# Side-chain swaps in a minibinder against a Rhodobacterales sulfotransferase

An arginine-rich surface poses an awkward chemical problem. Each arginine offers a charged tip, a flat face and a hydrocarbon stem, so a binder can meet it with an acid, a hydrogen bond or nonpolar packing. Here the target was a sulfotransferase family protein from Rhodobacterales, with a largely helical site full of arginines, and the binder was a 74-residue miniprotein. Every structure and outcome below was computed, and none was measured.

Target sequence: MRILLHPGFHKTGTSSLQRGATAQFDTLAPRLQLMLTPDLIEAARVARHYSERLTQTDLDRFSAEFQRAVADRDNSDRRPLLISSEVLSGHLPGLRGVKTYAAAPILARSAVKVLQRHYGPEAQITVWFTTRDPETWLRSLYWQNLRAQRLTEEFEPFRDRMAPAADHAHIIEEARRCLGAKAQVETARIEDIGPDPLGPLGEALRRLGVATDNLATLPQHNTQPENAAHDFLTLNRSALGDEALAEAKRKVLRRYRRAEQSDS

Starting binder: MREELKVVPEDSPDDEVVFVVEENKEIGLFKVEVYLNGKLKETLILNRKQLRKFLMIMALKLGSDEIMEFAFSV

Predicted structure:
Amino acid sequence: MRILLHPGFHKTGTSSLQRGATAQFDTLAPRLQLMLTPDLIEAARVARHYSERLTQTDLDRFSAEFQRAVADRDNSDRRPLLISSEVLSGHLPGLRGVKTYAAAPILARSAVKVLQRHYGPEAQITVWFTTRDPETWLRSLYWQNLRAQRLTEEFEPFRDRMAPAADHAHIIEEARRCLGAKAQVETARIEDIGPDPLGPLGEALRRLGVATDNLATLPQHNTQPENAAHDFLTLNRSALGDEALAEAKRKVLRRYRRAEQSDS
Amino acid sequence: MREELKVVPEDSPDDEVVFVVEENKEIGLFKVEVYLNGKLKETLILNRKQLRKFLMIMALKLGSDEIMEFAFSV
Repeated sequence: MRILLHPGFHKTGTSSLQRGATAQFDTLAPRLQLMLTPDLIEAARVARHYSERLTQTDLDRFSAEFQRAVADRDNSDRRPLLISSEVLSGHLPGLRGVKTYAAAPILARSAVKVLQRHYGPEAQITVWFTTRDPETWLRSLYWQNLRAQRLTEEFEPFRDRMAPAADHAHIIEEARRCLGAKAQVETARIEDIGPDPLGPLGEALRRLGVATDNLATLPQHNTQPENAAHDFLTLNRSALGDEALAEAKRKVLRRYRRAEQSDS
Repeated sequence: MREELKVVPEDSPDDEVVFVVEENKEIGLFKVEVYLNGKLKETLILNRKQLRKFLMIMALKLGSDEIMEFAFSV
């Protein structure tokens, strides 16, 4: 049995993978088992909380909640298992004081131990990270932080403060060390996946040895209109209350997405 | 608790989907009304676990980080 654990990172195609798998679930269901964020709710909540302070208490709770999420699965079902959720790496960096993915290797090790216990020593477990060029990733992170909270920094000071979070290679080295022989650690750059008509979902399926026949090319999702960032920053610097701010940001995003559709 | 969540679907920017979520604390259930462009399309009665899962599935289908964050908060 093959298991691919894909815990992130944020802004590296993980949401696109999950949307593609959800959209094509009926075609995929005979070929593999899926665990996406909706299947991991309590484990994901604790993983985010763990990423704030890295306490042993939260790590123990994560192990227990991840075990509960897996417990109902038939361990004699030999179909490959894809587990994909960037929330298993904790909070989006920049939120709740989280500055790096320091939690991700440790959470991955906990999840792998739970999977080995449930499926047994014959399970072939791979931890797979998708990555992105640091400068491009930091711009996407900035856009997401502008959207998700009342961030008032310009990009350059944000980039300087958050640059350590973009060092995905360091986190992957930590994951290799933490996991040792328990699991393989694999990586893929989203830039190298980009030409694939099936995107990150197709890459995950190939790594699991799952047939990709009859899968549709999905429209591109998670578009971040660059020009919206300036308007989000202006709104974040305003006196609007939180509810009015959220509404204003939604209207800005709708306007830019409509303009992109109409632009020829 | 009563919350109203407005979403512009990522694949259909001319549409607006609204989720109205109301908790009935006396029976421990949630009523979820789903509106498309102001017209009621669906009413669901869900417990908390079902609500969280429903909202996360909708967040993925619609491409909404706001719904995803709300689902974590309930």

Each variant made one swap in the running best, initially the starting binder, and was compared with it. Swapped residues belong to the binder, and the partners they touch belong to the target.

Variant 1. E10I replaced a loop glutamate that formed salt bridges with the target's Arg19 and Arg257, packed against Arg19 and His221, and hydrogen-bonded to the backbone of Asn222. The swap was predicted to benefit binding, and it was carried forward. Ile10 gave up the polar links but still lay against Arg19 and His221. A nonpolar group probably suited this spot because it could cover those side chains without the cost of stripping water from a charge.

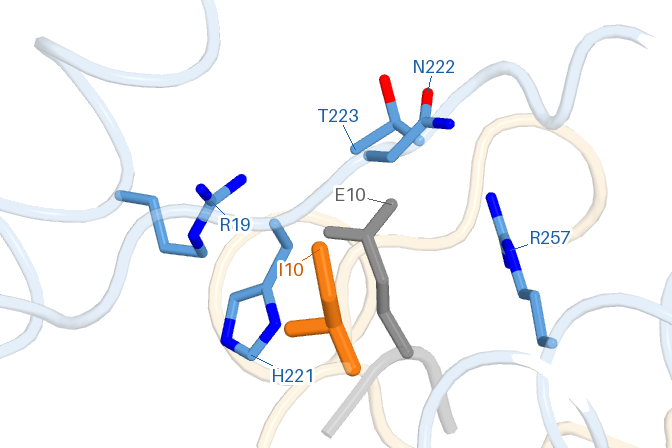
E10I is shown near Arg19, His221 and Arg257, with the old side chain gray, the new one orange and the target's residues blue. Dashes in these pictures mark polar contacts in a single prediction; the discussion ignores those that don't recur across predictions.

Variant 2. K53E reversed the charge of a lysine in the first helix that paired with the target's Asp39. According to the prediction, the binder became far worse at holding the target, and Lys53 stayed. Glu53 merely rested against Ile41. Losing the salt bridge and placing one acid near another was the likely cause.

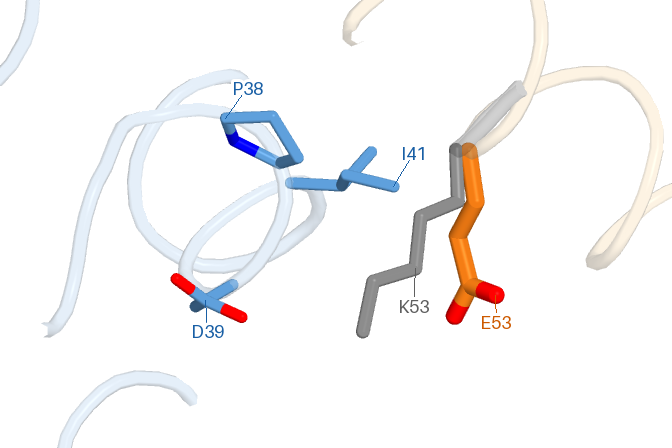
K53E is shown with the target's Pro38, Asp39 and Ile41.

Variant 3. L60I changed a first-helix leucine that packed against the target's Gln18 and Pro38. The modelled complex strengthened, making E10I+L60I the running best. Ile60 kept both contacts and added packing against Arg19. Since the two residues are isomers, the gain presumably came from shape, with branching nearer the backbone giving a closer fit.

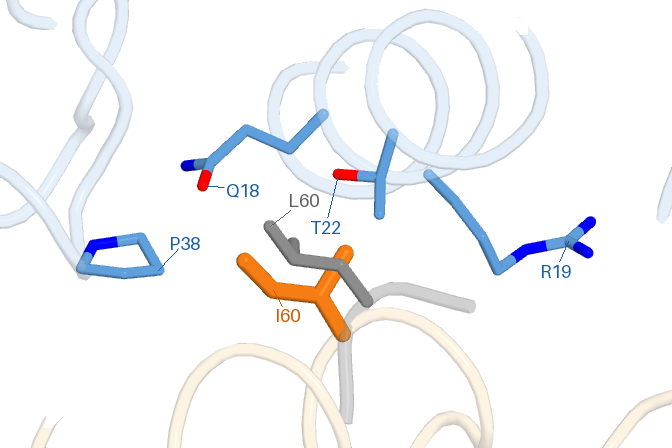
L60I is shown with the target's Gln18, Arg19, Thr22 and Pro38.

Variant 4. K49R altered a first-helix lysine with no lasting target contact. This variant was expected to bind about as strongly as the running best and was set aside. Arg49 only grazed Ile41, apparently too little to matter.

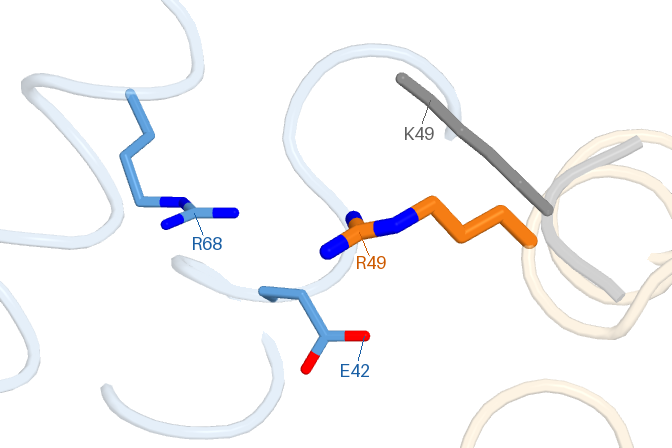
K49R is shown with the target's Glu42 and Arg68.

Variant 5. S73E put an acid in place of a second-helix serine that had no consistent partner. Its predicted effect on binding was neutral, so Ser73 remained. Glu73 did form a salt bridge with the target's Arg96, but an ion pair at the rim may barely repay the interactions with water that it displaces.

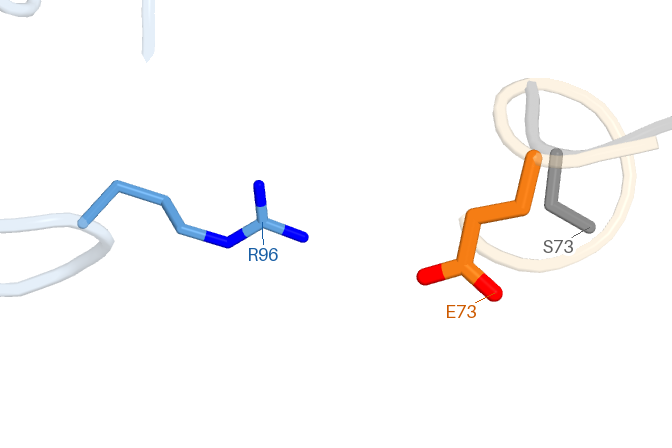
S73E is shown with the target's Arg96.

Variant 6. R52Y removed a first-helix arginine that packed against the target's Ile41 and paired with Glu42, while sitting close to the like-charged Arg45. The prediction made this binder worse at holding the target, and Arg52 was retained. Tyr52 packed against Ile41 and Arg45 and hydrogen-bonded to the latter, but the Glu42 bridge was gone. Elsewhere, some packing was gained, while the binder's Asp65 lost Arg147 and Ile10 lost Arg19. The original pairing and fit seemed to be worth more than relief from charge repulsion.

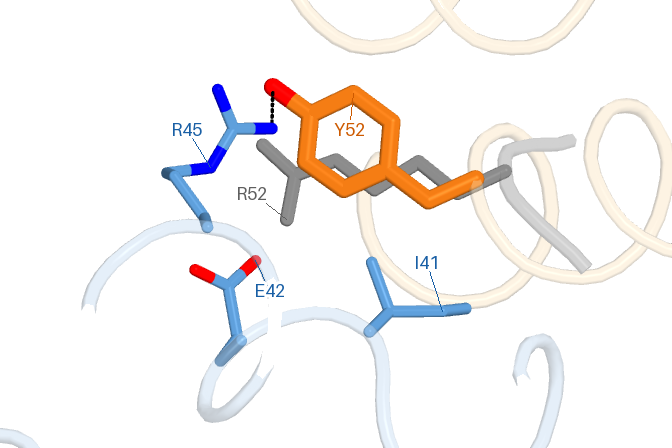
R52Y is shown with the target's Ile41, Glu42 and Arg45.

Variant 7. I57T put a smaller, more polar residue where a first-helix isoleucine lay against the target's Pro38. The computed complex held together much as before, and the swap was not adopted. Thr57 only brushed Thr22 and Pro38, suggesting that close packing here contributed little.

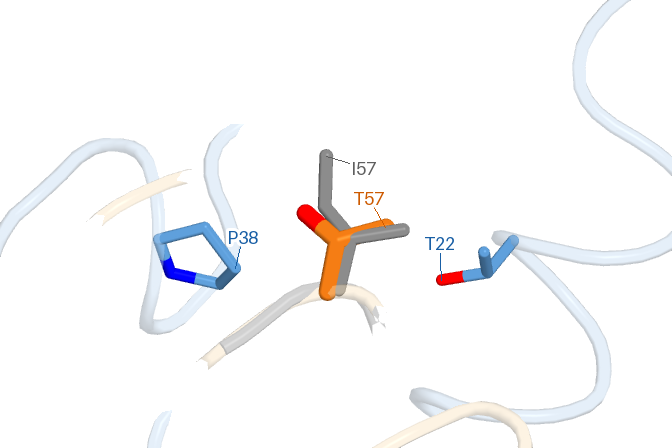
I57T is shown with the target's Thr22 and Pro38.

Variant 8. I10E restored the original glutamate where the binder's Ile10 now packed against Arg19, His221 and Arg257. This variant was predicted to bind far more weakly than the running best, so Ile10 stayed. Glu10 formed a salt bridge with Arg19 and touched Thr223, but lost the isoleucine's packing. The binder's Val8 and Gly63 also lost backbone hydrogen bonds to Arg257. As in the first variant, nonpolar contact appeared to outweigh charge pairing, perhaps partly by steadying Arg257.

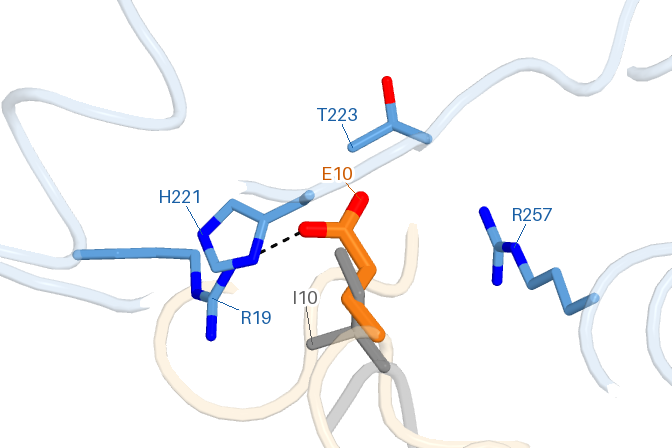
I10E is shown with the target's Arg19, His221, Thr223 and Arg257.

Variant 9. D65E lengthened a second-helix aspartate that hydrogen-bonded to the target's Gln144 and made both packing contact and a salt bridge with Arg147. The change was computed to be neutral for binding and was left behind. Glu65 lay against both partners without either polar bond, so those bonds were either modest contributors or offset by packing.

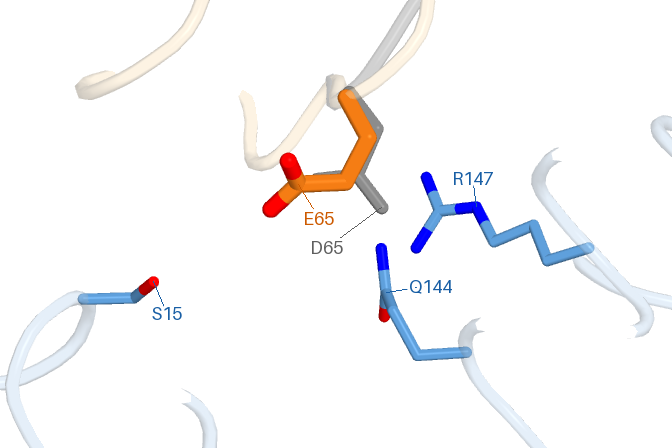
D65E is shown with the target's Ser15, Gln144 and Arg147.

Variant 10. K39E reversed a charge on the binder's fourth strand, where Lys39 had no regular contact with the target. In the prediction, the binder held the target no better or worse, and the lysine was kept. Glu39 found no partner either. Making the binder more negative away from the interface seemed to achieve little, even against so basic a site.

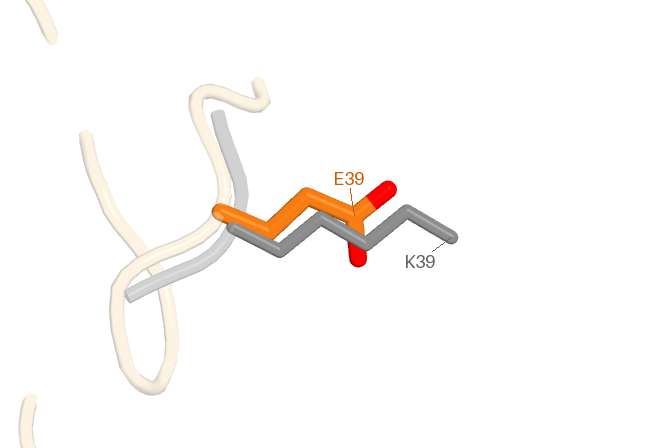
K39E is shown, with no target residue near enough to be drawn.

Variant 11. E16H replaced a loop glutamate that formed a salt bridge with the target's Arg254. The modelled complex stayed about as stable, and the running best was unchanged. His16 hydrogen-bonded to Arg254 and packed against it, which may have made up for the lost charge. Other contacts shifted too: the binder's Lys6 gained a bridge to Glu247, while Glu66 lost its bridge to Arg147.

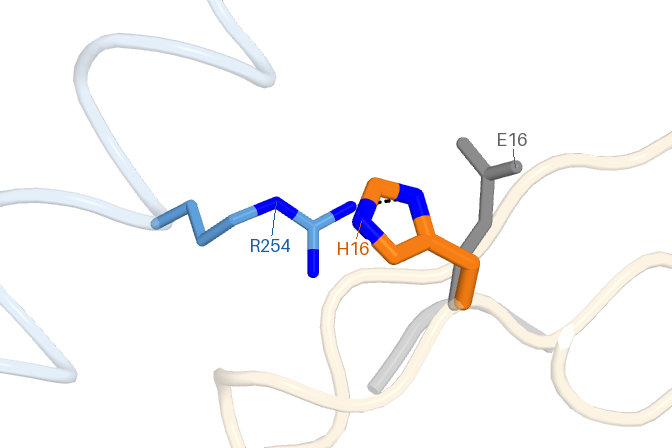
E16H is shown with the target's Arg254.

Variant 12. I10L moved the branch point of the loop isoleucine lying against the target's Arg19, His221 and Arg257. Predicted binding matched that of the running best, which kept Ile10. Leu10 reached the same partners, suggesting that nonpolar bulk mattered more here than exact shape.

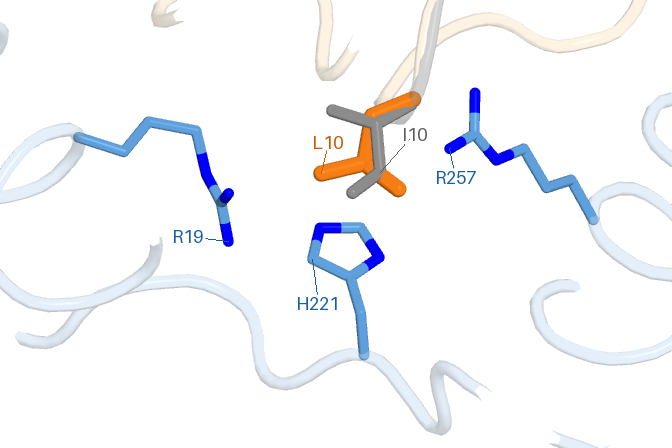
I10L is shown with the target's Arg19, His221 and Arg257.

Variant 13. F72D removed a second-helix ring that packed against the target's Ala44, Arg45, Arg48 and Val87, at a position whose backbone hydrogen-bonded to Arg45. The swap was predicted to be detrimental to binding and was dropped. Asp72 kept the backbone bond and formed salt bridges with both arginines, but the packing vanished, and contacts around the binder's Lys6 and Val8 rearranged. The new ion pairs apparently could not replace the ring's broad nonpolar surface.

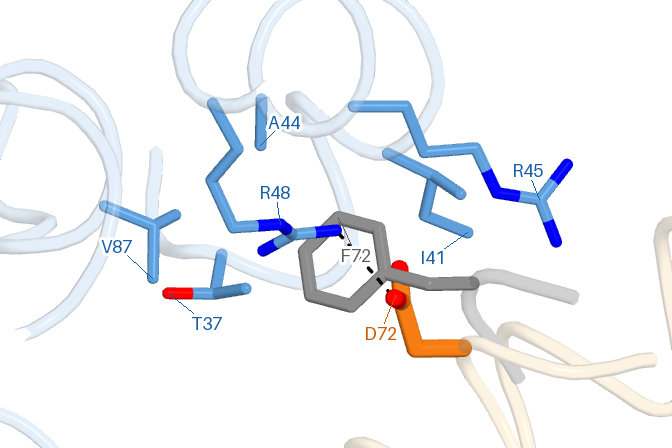
F72D is shown with the target's Ala44, Arg45, Arg48 and Val87.

Variant 14. D11S changed a loop aspartate that hydrogen-bonded to the target's His221 and, through the backbone, to Gln261. The binder was predicted to hold the target about equally well, and Asp11 remained. Ser11 preserved only the backbone bond, so the link to His221 looked dispensable.

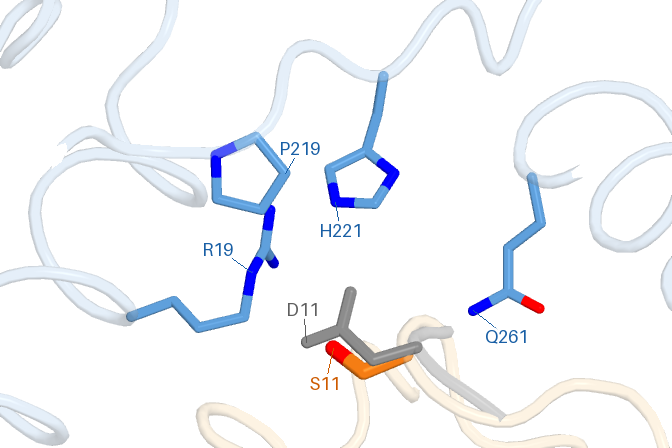
D11S is shown with the target's Arg19, Pro219, His221 and Gln261.

Variant 15. D15S changed another loop aspartate, whose contact was a backbone hydrogen bond to the target's Arg254. The computed strength of the complex hardly moved, and the swap was not taken up. Ser15 made only glancing contact with Arg254. The aspartate's side chain had no partner to lose, which may explain the tolerance.

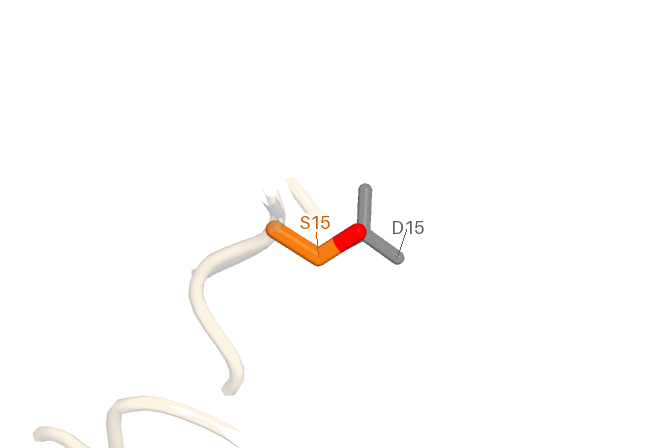
D15S is shown, with no target residue within drawing range.

Variant 16. F72N put a small, neutral amide in place of the ring that covered the target's Ala44, Arg45, Arg48 and Val87. This variant was expected to bind far more weakly than the running best, and Phe72 stayed. Asn72 made just a hydrogen bond to Arg48, losing the packing and the backbone bond to Arg45. New salt bridges formed elsewhere, but the binder's Val8 and Ile10 lost contacts with Arg257. Both replacements at position 72 pointed to the value of the ring, with aspartate's charge probably recovering part of the loss.

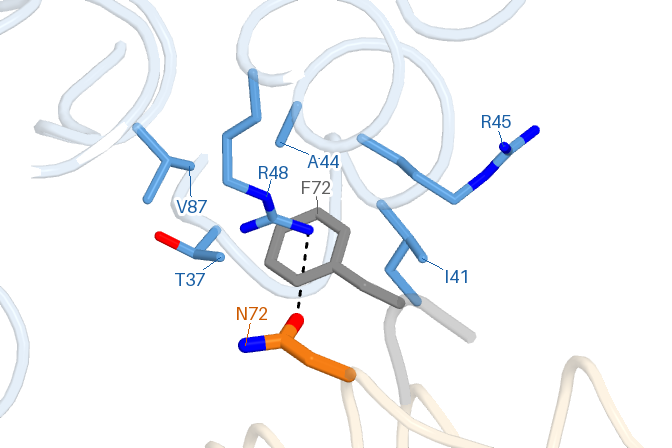
F72N is shown with the target's Ala44, Arg45, Arg48 and Val87.

Variant 17. V8Y enlarged a loop valine that packed against the target's Arg250 and Arg254 and made a backbone hydrogen bond to Arg257. The swap was predicted to be neutral for binding and was not kept. Tyr8 packed against Arg250, Lys251 and Arg254 and hydrogen-bonded to Glu247, and the binder's Lys6 and Glu66 gained salt bridges. However, backbone bonds from binder positions 8, 11 and 63 were lost, so gains and losses may have cancelled.

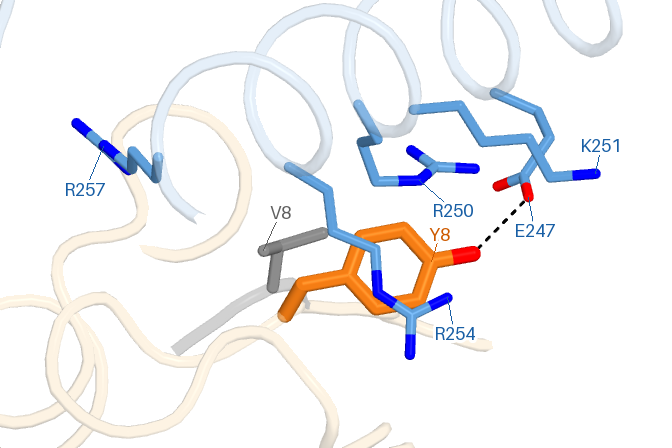
V8Y is shown with the target's Glu247, Arg250, Lys251, Arg254 and Arg257.

The best design overall was E10I+L60I. It was predicted to bind far better than the starting binder, with a confidently modelled interface.

Final binder: MREELKVVPIDSPDDEVVFVVEENKEIGLFKVEVYLNGKLKETLILNRKQLRKFLMIMAIKLGSDEIMEFAFSV

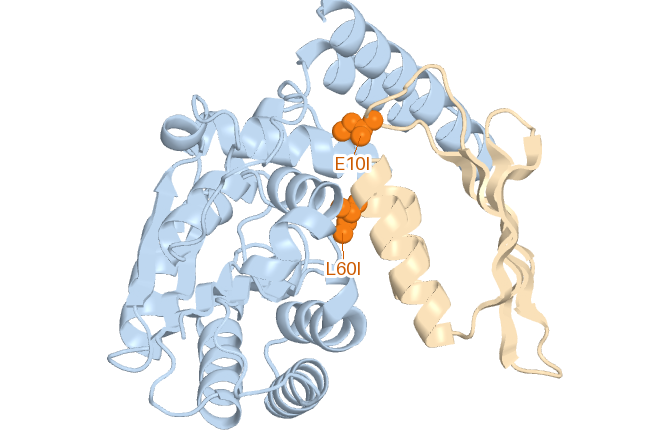
The whole final complex is shown with the target pale blue, the binder pale orange and the side chains changed by E10I+L60I as orange spheres.

For all its positive charge, this target was predicted to favor nonpolar side chains at three binder positions. Position 10 did best with isoleucine or leucine against Arg19, His221 and Arg257. Position 60 preferred isoleucine to leucine against Gln18, Arg19 and Pro38. Position 72 favored phenylalanine over small polar residues on the patch formed by Ala44, Arg45, Arg48 and Val87. The charges the predictions most clearly supported were positive ones, with the binder's Arg52 and Lys53 facing the target's Glu42 and Asp39.

The swaps tried at binder positions 8, 11, 15, 16, 39, 49, 57, 65 and 73 made little predicted difference, and other contacts, such as those of the binder's Pro13, Met56 and Glu69, went untested. The predictions favored keeping the two basic residues, avoiding an acid at position 53, and never giving up the packing at 10 or 72 merely to gain a salt bridge with an arginine.